The target is a MarR family winged helix-turn-helix transcriptional regulator from Streptomyces.

Target sequence: MEPGGLAAEWRPRFLRISQAMRRDTQGLAVTITQGAVLSLLRGGPRSVGELARAEGIRPPSMTQIINRMVELGWVARSGPAVRGSHVEITELGNKVWADVTRERVALLAERMDALSDGDRRTLRAALPVLDKLFGPPIS

Starting minibinder: PEDDDSSLDLLYYQELLYIIEQIFADLVEAAESGKDSPVLDSKLDDLRFFFYQFEFNFPDEFGKNPLADFLYDFFDNDDDDLAEFVRSYRRRHQ

The predicted pose of the binder on its target:
């Protein structure tokens, strides 16, 4: 199987997956990027620069996202203000992460309810391959 | 044709730009209708995600696409006045 041919088939499907996931979660209190930031911070404090690189987002945009999350009480800045503070998850942020994670899993499970048992087994078998392509999941 | 990859890139460009345009239109409508902050936060997050995909894949389109140039300036600025930013765009492109 030609890698270039498979990549060409993947590209539009990735776009549709991205659209679908974002539409499904549009009613949740936590944005997809905010959720990803919370997940990263469960592994310990990180700088805005580290978060920006991990999410593929320019530092000014990540600063705006973090400032919003501080306003919401989900994260806090810690460490010296000089040379950039670290961001860490709060107790409320952990609760928010757990709630939104449960809700997102439930929404995806709802989509999977329409699949046959065979289709679900195919998707499960694909997970190690996705890990090879993109790395293992953060959580 | 030999250049099928170029045709696929054009299709991807068109789909991605369409998505960005739809989200931006939704943002304009939401801002004008006074919709609440979680809806606006979500729409803005989606716009940022798809715009960054556009920026990564089609960096040579800047200077050629007014919406892309406008969004580049918006996301390069940490000013949070979304409503005023949207009104500014409408004034320029009505």
């Amino acid at each position: 199987m030609e890698p270039g041919g498979l990549a060409a088939e993947w590209r539009p499907r990735f776009l549709r997956i991205s659209q679908a996931m974002r539409r499904d979660t549009q009613g949740l209190a936590v944005t997809i990027t905010q959720g990803a930031v919370l997940s990263l911070l469960r592994g310990g404090p990180r700088s805005v620069g580290e978060l920006a690189r991990a999410e593929g987002i320019r530092p000014p945009s990540m600063t705006q996202i973090i400032n919003r999350m501080v306003e919401l009480g989900w994260v806090a800045r810690s460490g010296p203000a000089v040379r950039g503070s670290h961001v860490e998850i709060t107790e409320l942020g952990n609760k928010v992460w757990a709630d939104v994670t449960r809700e997102r899993v439930a929404l995806l499970a709802e989509r999977m309810d329409a699949l046959s048992d065979g289709d679900r087994r195919t998707l499960r078998a694909a997970l190690p391959v996705l890990d090879k392509l993109f790395g293992p999941p953060i959580s | 044709p030999e250049d099928d990859d170029s045709s696929l890139d054009l299709l991807y460009y068109q789909e991605l730009l369409y998505i960005i345009e739809q989200i931006f239109a939704d943002l304009v409508e939401a801002a004008e209708s006074g919709k609440d902050s979680p809806v606006l936060d979500s729409k803005l997050d989606d716009l940022r995600f798809f715009f960054y995909q556009f920026e990564f894949n089609f960096p040579d389109e800047f200077g050629k696409n007014p919406l892309a140039d406008f969004l580049y300036d918006f996301f390069d600025n940490d000013d949070d006045d979304l409503a005023e930013f949207v009104r500014s765009y409408r004034r320029r492109h009505q």

Nothing here was measured: every structure and every effect on binding is a computed prediction.

## Variant 1: D76Q+D78N

Binder D76, on helix 3, formed a salt bridge with target R58, while the backbone of loop residue D78 hydrogen-bonded to target Q64. The pair produced essentially unaltered predicted binding, so the starting design remained the template, the best design so far. Q76 only grazed R58, whereas N78 kept the backbone bond and settled against target P60 and Q64. Either the salt bridge mattered little or the new packing offset its loss.

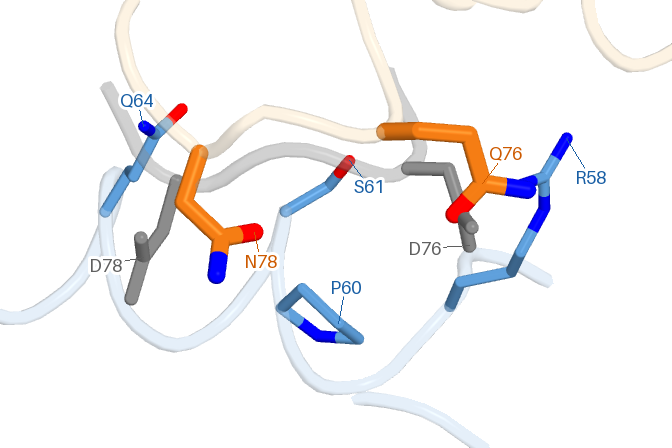
D76Q+D78N near target R58, P60, S61 and Q64, with old side chains in gray, new ones in orange and target residues in blue. Each close-up shows one of several predicted models, with close polar atoms joined by dashes; the text follows the consensus of the predictions, so the two can differ.

## Variant 2: Y52F

Binder Y52, on helix 2, lay against target I57. When Y52F was modeled, the complex was destabilized. The variant could not be placed reliably, and the original contact does not explain why losing only a hydroxyl mattered.

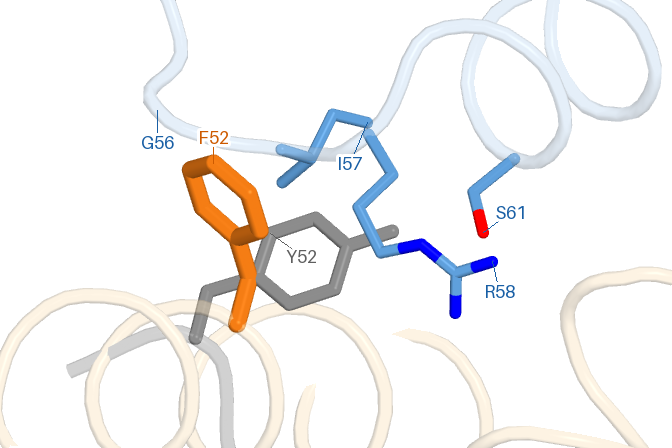
Y52F beside target G56, I57, R58 and S61.

## Variant 3: I19S+S42N

Binder I19, on helix 1, rested against target L15 and Q19, and S42, on helix 2, brushed target Q26 and T31. Carrying both mutations, the binder was predicted to be severely impaired, with no dependable binding position. Replacing isoleucine with a small polar residue may have removed useful hydrophobic contact, though neither mutation was tested alone.

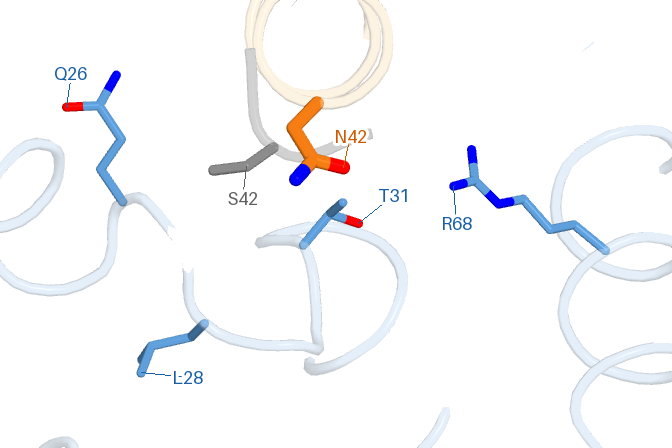
S42N with target Q26, L28, T31 and R68.

## Variant 4: K43Q

Binder K43, on helix 2, made only glancing contact with target Q26. With K43Q, the binder was predicted to hold the target more loosely than the template did. Its placement became uncertain, which so marginal a contact does not explain.

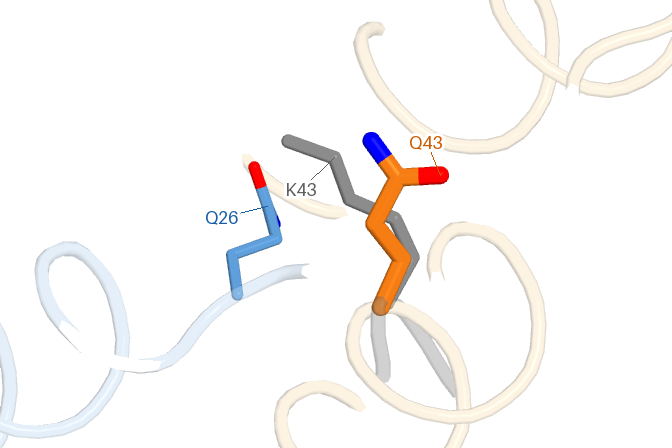
K43Q next to target Q26.

## Variant 5: I19A+F50G

Binder I19 shared target L15 and Q19 with F50, on helix 2, whose ring also covered target S18 and R22. What I19A+F50G produced was much weaker predicted binding. No reliable complex emerged. Both mutations stripped nonpolar surface from the same patch, and glycine may also have loosened the helix.

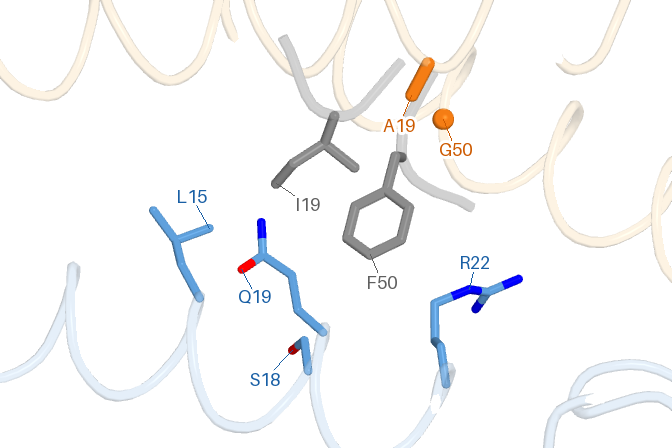
I19A+F50G opposite target L15, S18, Q19 and R22.

## Variant 6: Y72D

Binder Y72, on helix 3, leaned against target R58. When Y72D was modeled, the complex was stabilized, and this became the template. D72 formed a salt bridge with R58 and a backbone hydrogen bond to it. Although binder E55 and D76 already paired with this arginine, another carboxylate apparently suited it better than an aromatic ring.

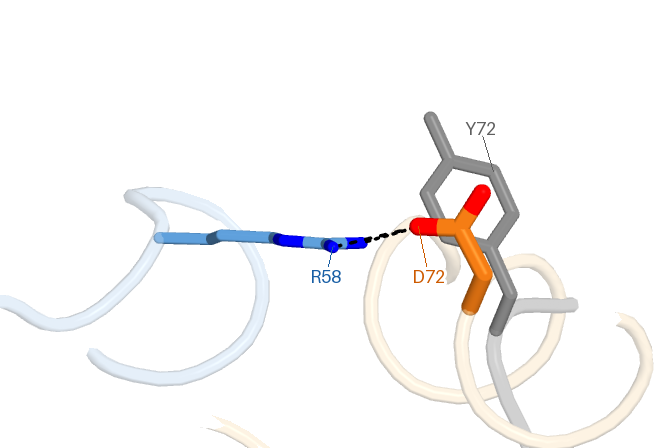
Y72D beside target R58.

## Variant 7: S42N+F56A

In the new template, binder S42 touched target Q26 and hydrogen-bonded to its backbone, while F56, also on helix 2, had no consistent target contact. Carrying S42N+F56A, the binder improved in predicted binding, and both mutations were kept. N42 lay against target Q26 and T31 and hydrogen-bonded to the backbone of target L28, and binder D46 gained a hydrogen bond to Q26. A56 still made no steady contact.

The longer amide plausibly reached the target loop better, but an indirect effect of F56A cannot be excluded. This result also casts suspicion on I19S in variant 3.

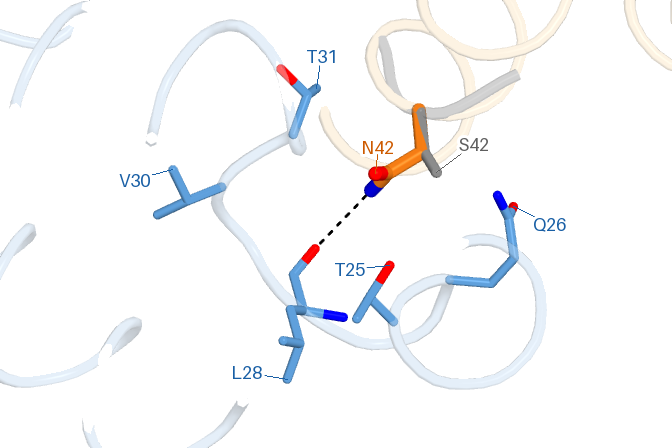
S42N among target T25, Q26, L28, V30 and T31.

## Variant 8: E15I+D45E

Binder E15, on helix 1, touched target L15. D45, on helix 2, formed a salt bridge with target R22, nestled against target T31 and T33, and hydrogen-bonded to the side chain and backbone of T33. This variant was predicted to bind far more loosely, and its position was unresolved. Glutamate keeps the charge, but its extra methylene may have spoiled the fit; E15I could also have contributed.

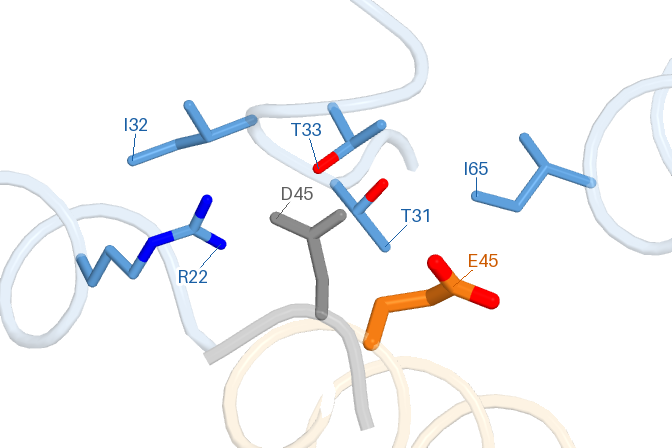
D45E with target R22, T31, I32, T33 and I65.

## Variant 9: Y12N+Y52Q

Binder Y12, on helix 1, covered target R11 and L15. Y52 now contacted target I57 and R58 and hydrogen-bonded to the R58 backbone. The pair produced much weaker predicted binding. N12 hardly reached its partners, and Q52 retained only I57. Binder D9 also lost its salt bridge to R11, and binder F50 its contact with target S18. Swapping both rings for polar amides probably cost too much packing.

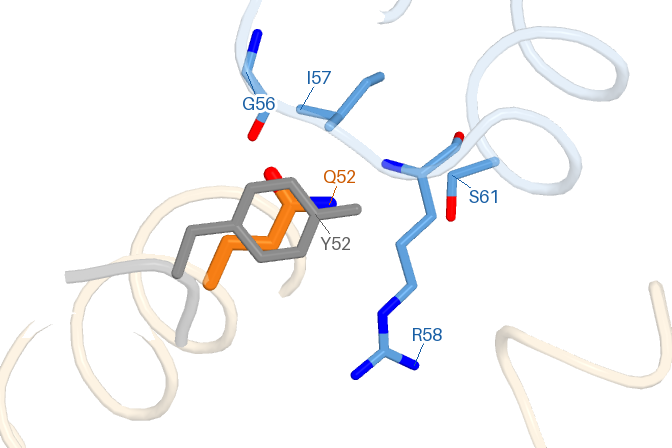
Y52Q near target G56, I57, R58 and S61.

## Variant 10: D45I+Y52F

Binder D45 tied together target R22, T31 and T33, while Y52 engaged target I57 and R58. When D45I+Y52F was modeled, the complex was strongly destabilized. No trustworthy arrangement was found. Isoleucine cannot supply the aspartate's polar bonds, but Y52F had already been unfavorable alone, so both may have contributed.

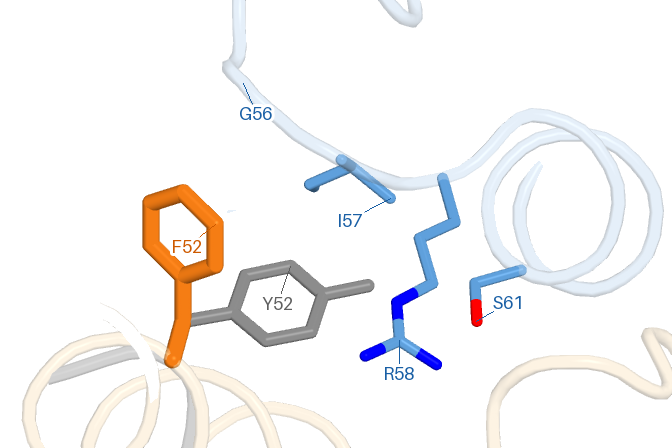
Y52F, with the variant laid onto the earlier design's pose, near target G56, I57, R58 and S61.

## Variant 11: N42Q+F75Y

Binder N42 contacted target Q26, T31 and the L28 backbone, and F75, on helix 3, made a backbone hydrogen bond to target S61. Carrying N42Q+F75Y, the binder was greatly impaired in predicted binding.

Q42 preserved the old contacts. Y75 lay against target P60, S61 and Q64 and hydrogen-bonded to S61, and binder R48, Y52 and F74 gained contacts nearby. However, binder Y52 and D72 lost their backbone-mediated bonds with target R58, and D76 its packing there. The new contacts apparently did not repay the looser grip on R58.

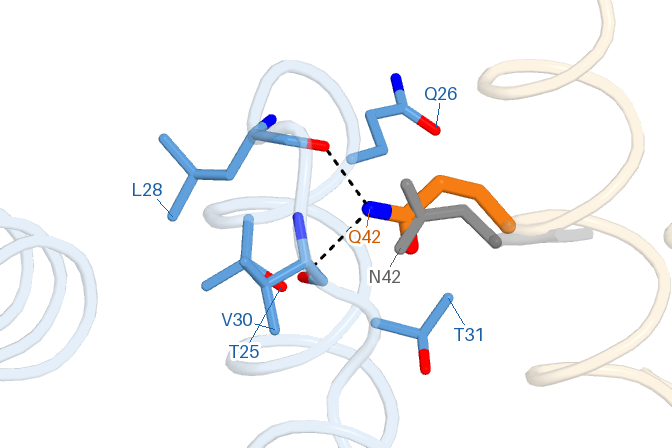
N42Q among target T25, Q26, L28, V30 and T31.

## Variant 12: D45W+D76F

Binder D45 and D76 formed salt bridges with target R22 and R58, respectively. With both replaced, the binder was predicted to bind far more loosely and had no reliable placement. Neither aromatic can pair charges with arginine, and tryptophan was probably too bulky for the site beside target T31 and T33.

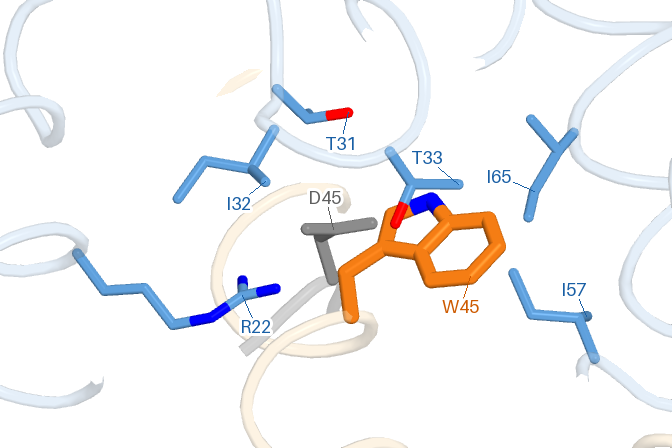
D45W, with the variant laid onto the earlier design's pose, among target R22, T31, I32, T33, I57 and I65.

## Variant 13: E55K+F75I

Binder E55, on helix 2, formed a salt bridge with target R58, and the F75 backbone bonded to target S61. The two mutations produced much weaker predicted binding. I75 kept that bond, but K55 put a positive charge beside R58, a likely source of repulsion. Binder R48 shifted from target I65 toward S61 and Q64, and binder Y52 lost its bond to the R58 backbone, so F75I may have shared the cost.

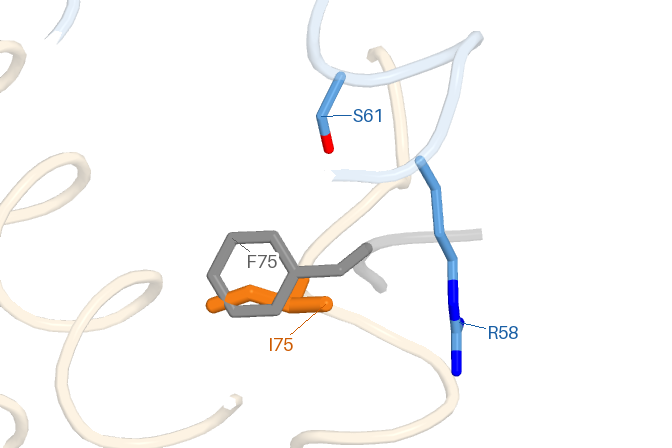
F75I near target R58 and S61.

## Variant 14: F75T

Binder F75 contacted target S61 through its backbone. When F75T was modeled, the complex was destabilized. T75 touched target P60 instead, binder R48 again left target I65, and binder Y52 and D72 lost their hydrogen bonds to target R58. Similar shifts accompanied every replacement at 75, suggesting that phenylalanine helped position its neighbors.

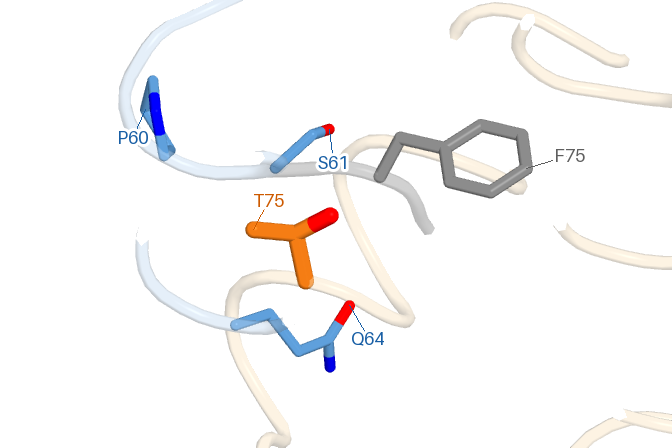
F75T, with the old binder laid onto the new pose, near target P60, S61 and Q64.

## Variant 15: Y12L+D41A

Binder Y12 covered target R11 and L15, and D41, on helix 2, lay against target R68 in a salt bridge. Carrying Y12L+D41A, the binder was impaired in predicted binding. L12 only skimmed R11 and L15, while A41 lost R68 and just brushed target T31. The reduced packing, the missing charge pair or both could account for this.

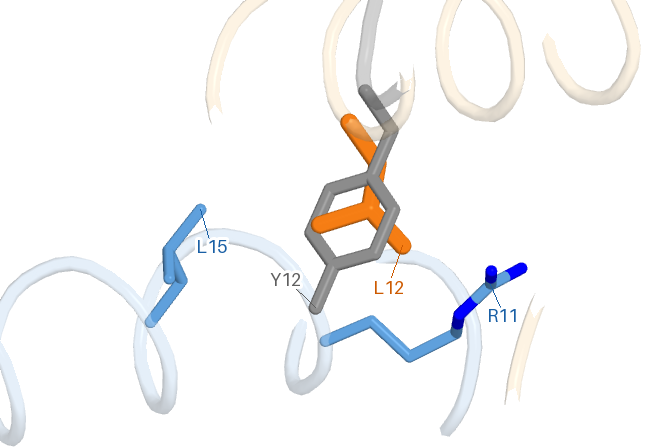
Y12L opposite target R11 and L15.

## Variant 16: D46E

Binder D46, on helix 2, contacted target R22 with a salt bridge and hydrogen-bonded to target Q26. The D46E variant was predicted to bind more loosely. E46 still touched R22 and bonded to Q26, but the salt bridge was gone. The longer side chain may have fitted poorly, leaving its charge unpaired.

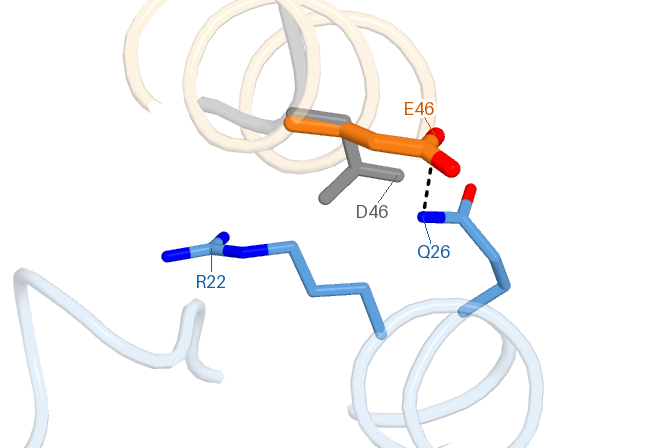
D46E with target R22 and Q26.

## Variant 17: D46S+Y52L

Binder D46 engaged target R22 and Q26, while Y52 engaged target I57 and R58. What D46S+Y52L produced was tighter predicted binding, making this the template. S46 hydrogen-bonded to R22, L52 kept only the I57 contact, and binder D80 came to rest against target Q64.

Neither the salt bridge at 46 nor the hydroxyl at 52 was therefore indispensable. A short polar residue may fit 46 better than glutamate, and leucine may suit I57 better than phenylalanine or glutamine, but neither mutation was isolated.

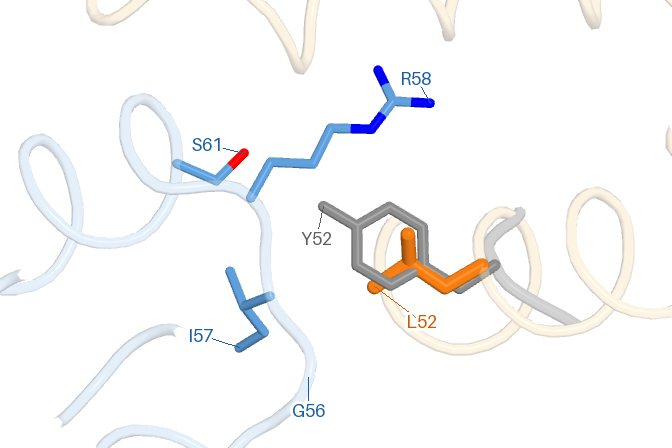
Y52L beside target G56, I57, R58 and S61.

## Variant 18: Y12L+D41T

Binder Y12 still covered target R11 and L15, and D41 still paired with target R68. When Y12L+D41T was modeled, the complex was destabilized. L12 contacted only R11, and T41 touched target T31 in place of R68. Binder L16, S46 and N57 gained contacts, while D80 lost target Q64. As in variant 15, the ring and the charge went together, so their likely costs cannot be separated.

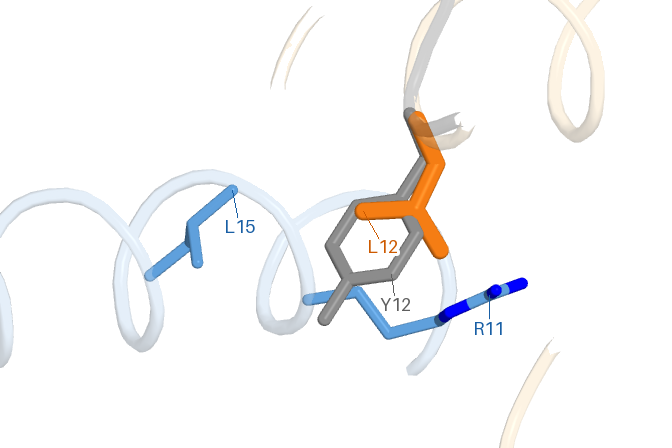
Y12L next to target R11 and L15.

## Variant 19: N77V+D78T

Binder loop residue N77 grazed target P60 and Q64, and D78 lay against P60. Carrying N77V+D78T, the binder was about unchanged in predicted binding, and the template stayed. V77 brushed P60, T78 contacted target T63, and binder D76 and D80 lost their packing against target R58 and Q64, respectively. This loop appeared to tolerate reshuffling.

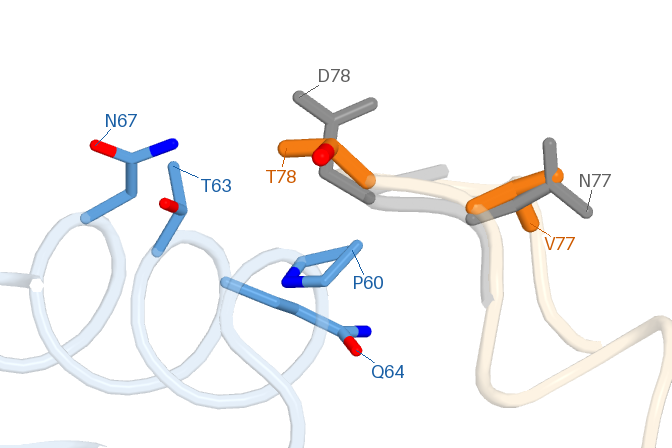
N77V+D78T near target P60, T63, Q64 and N67.

## What the predictions favored

The best design was variant 17, which carried S42N+D46S+Y52L+F56A+Y72D and was predicted to bind far better than the start.

Final sequence: PEDDDSSLDLLYYQELLYIIEQIFADLVEAAESGKDSPVLDNKLDSLRFFFLQFEANFPDEFGKNPLADFLDDFFDNDDDDLAEFVRSYRRRHQ

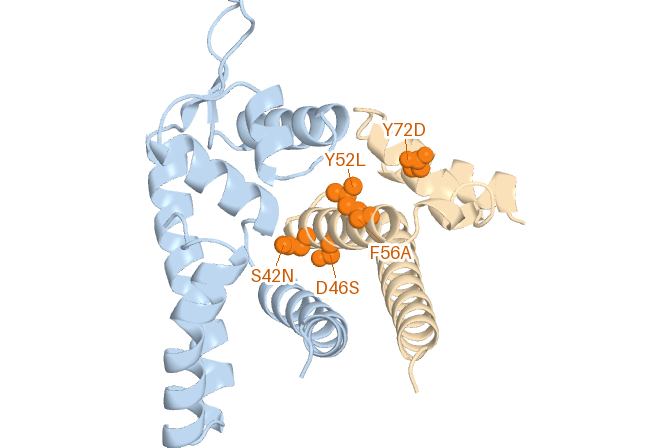
The whole final complex, with the target in pale blue, the binder in pale orange and side chains that differ from the start as orange spheres.

The predictions favored large hydrophobic side chains at binder Y12, I19, F49 and F50, covering the target helix from R11 to R22. They also favored carboxylates facing the target's arginines: binder D9 at R11, D41 at R68, D45 at R22, and E55, D72 and D76 at R58. Of these, only D72 was supported by a single mutation, and D76 could be replaced alongside D78N.

Elsewhere on the binder, the preferred set was asparagine at 42 for the target backbone around Q26 and L28, serine at 46 for target R22, leucine at 52 for target I57, and phenylalanine at 75. Loop positions 77 and 78 were permissive.

The predictions argued against shrinking the hydrophobic residues at 12, 19 and 50, placing positive charge beside target R58, lengthening binder residue 46, and replacing binder K43 or F75. Every variant that changed binder D45 also fared much worse in the models, although each carried a second mutation.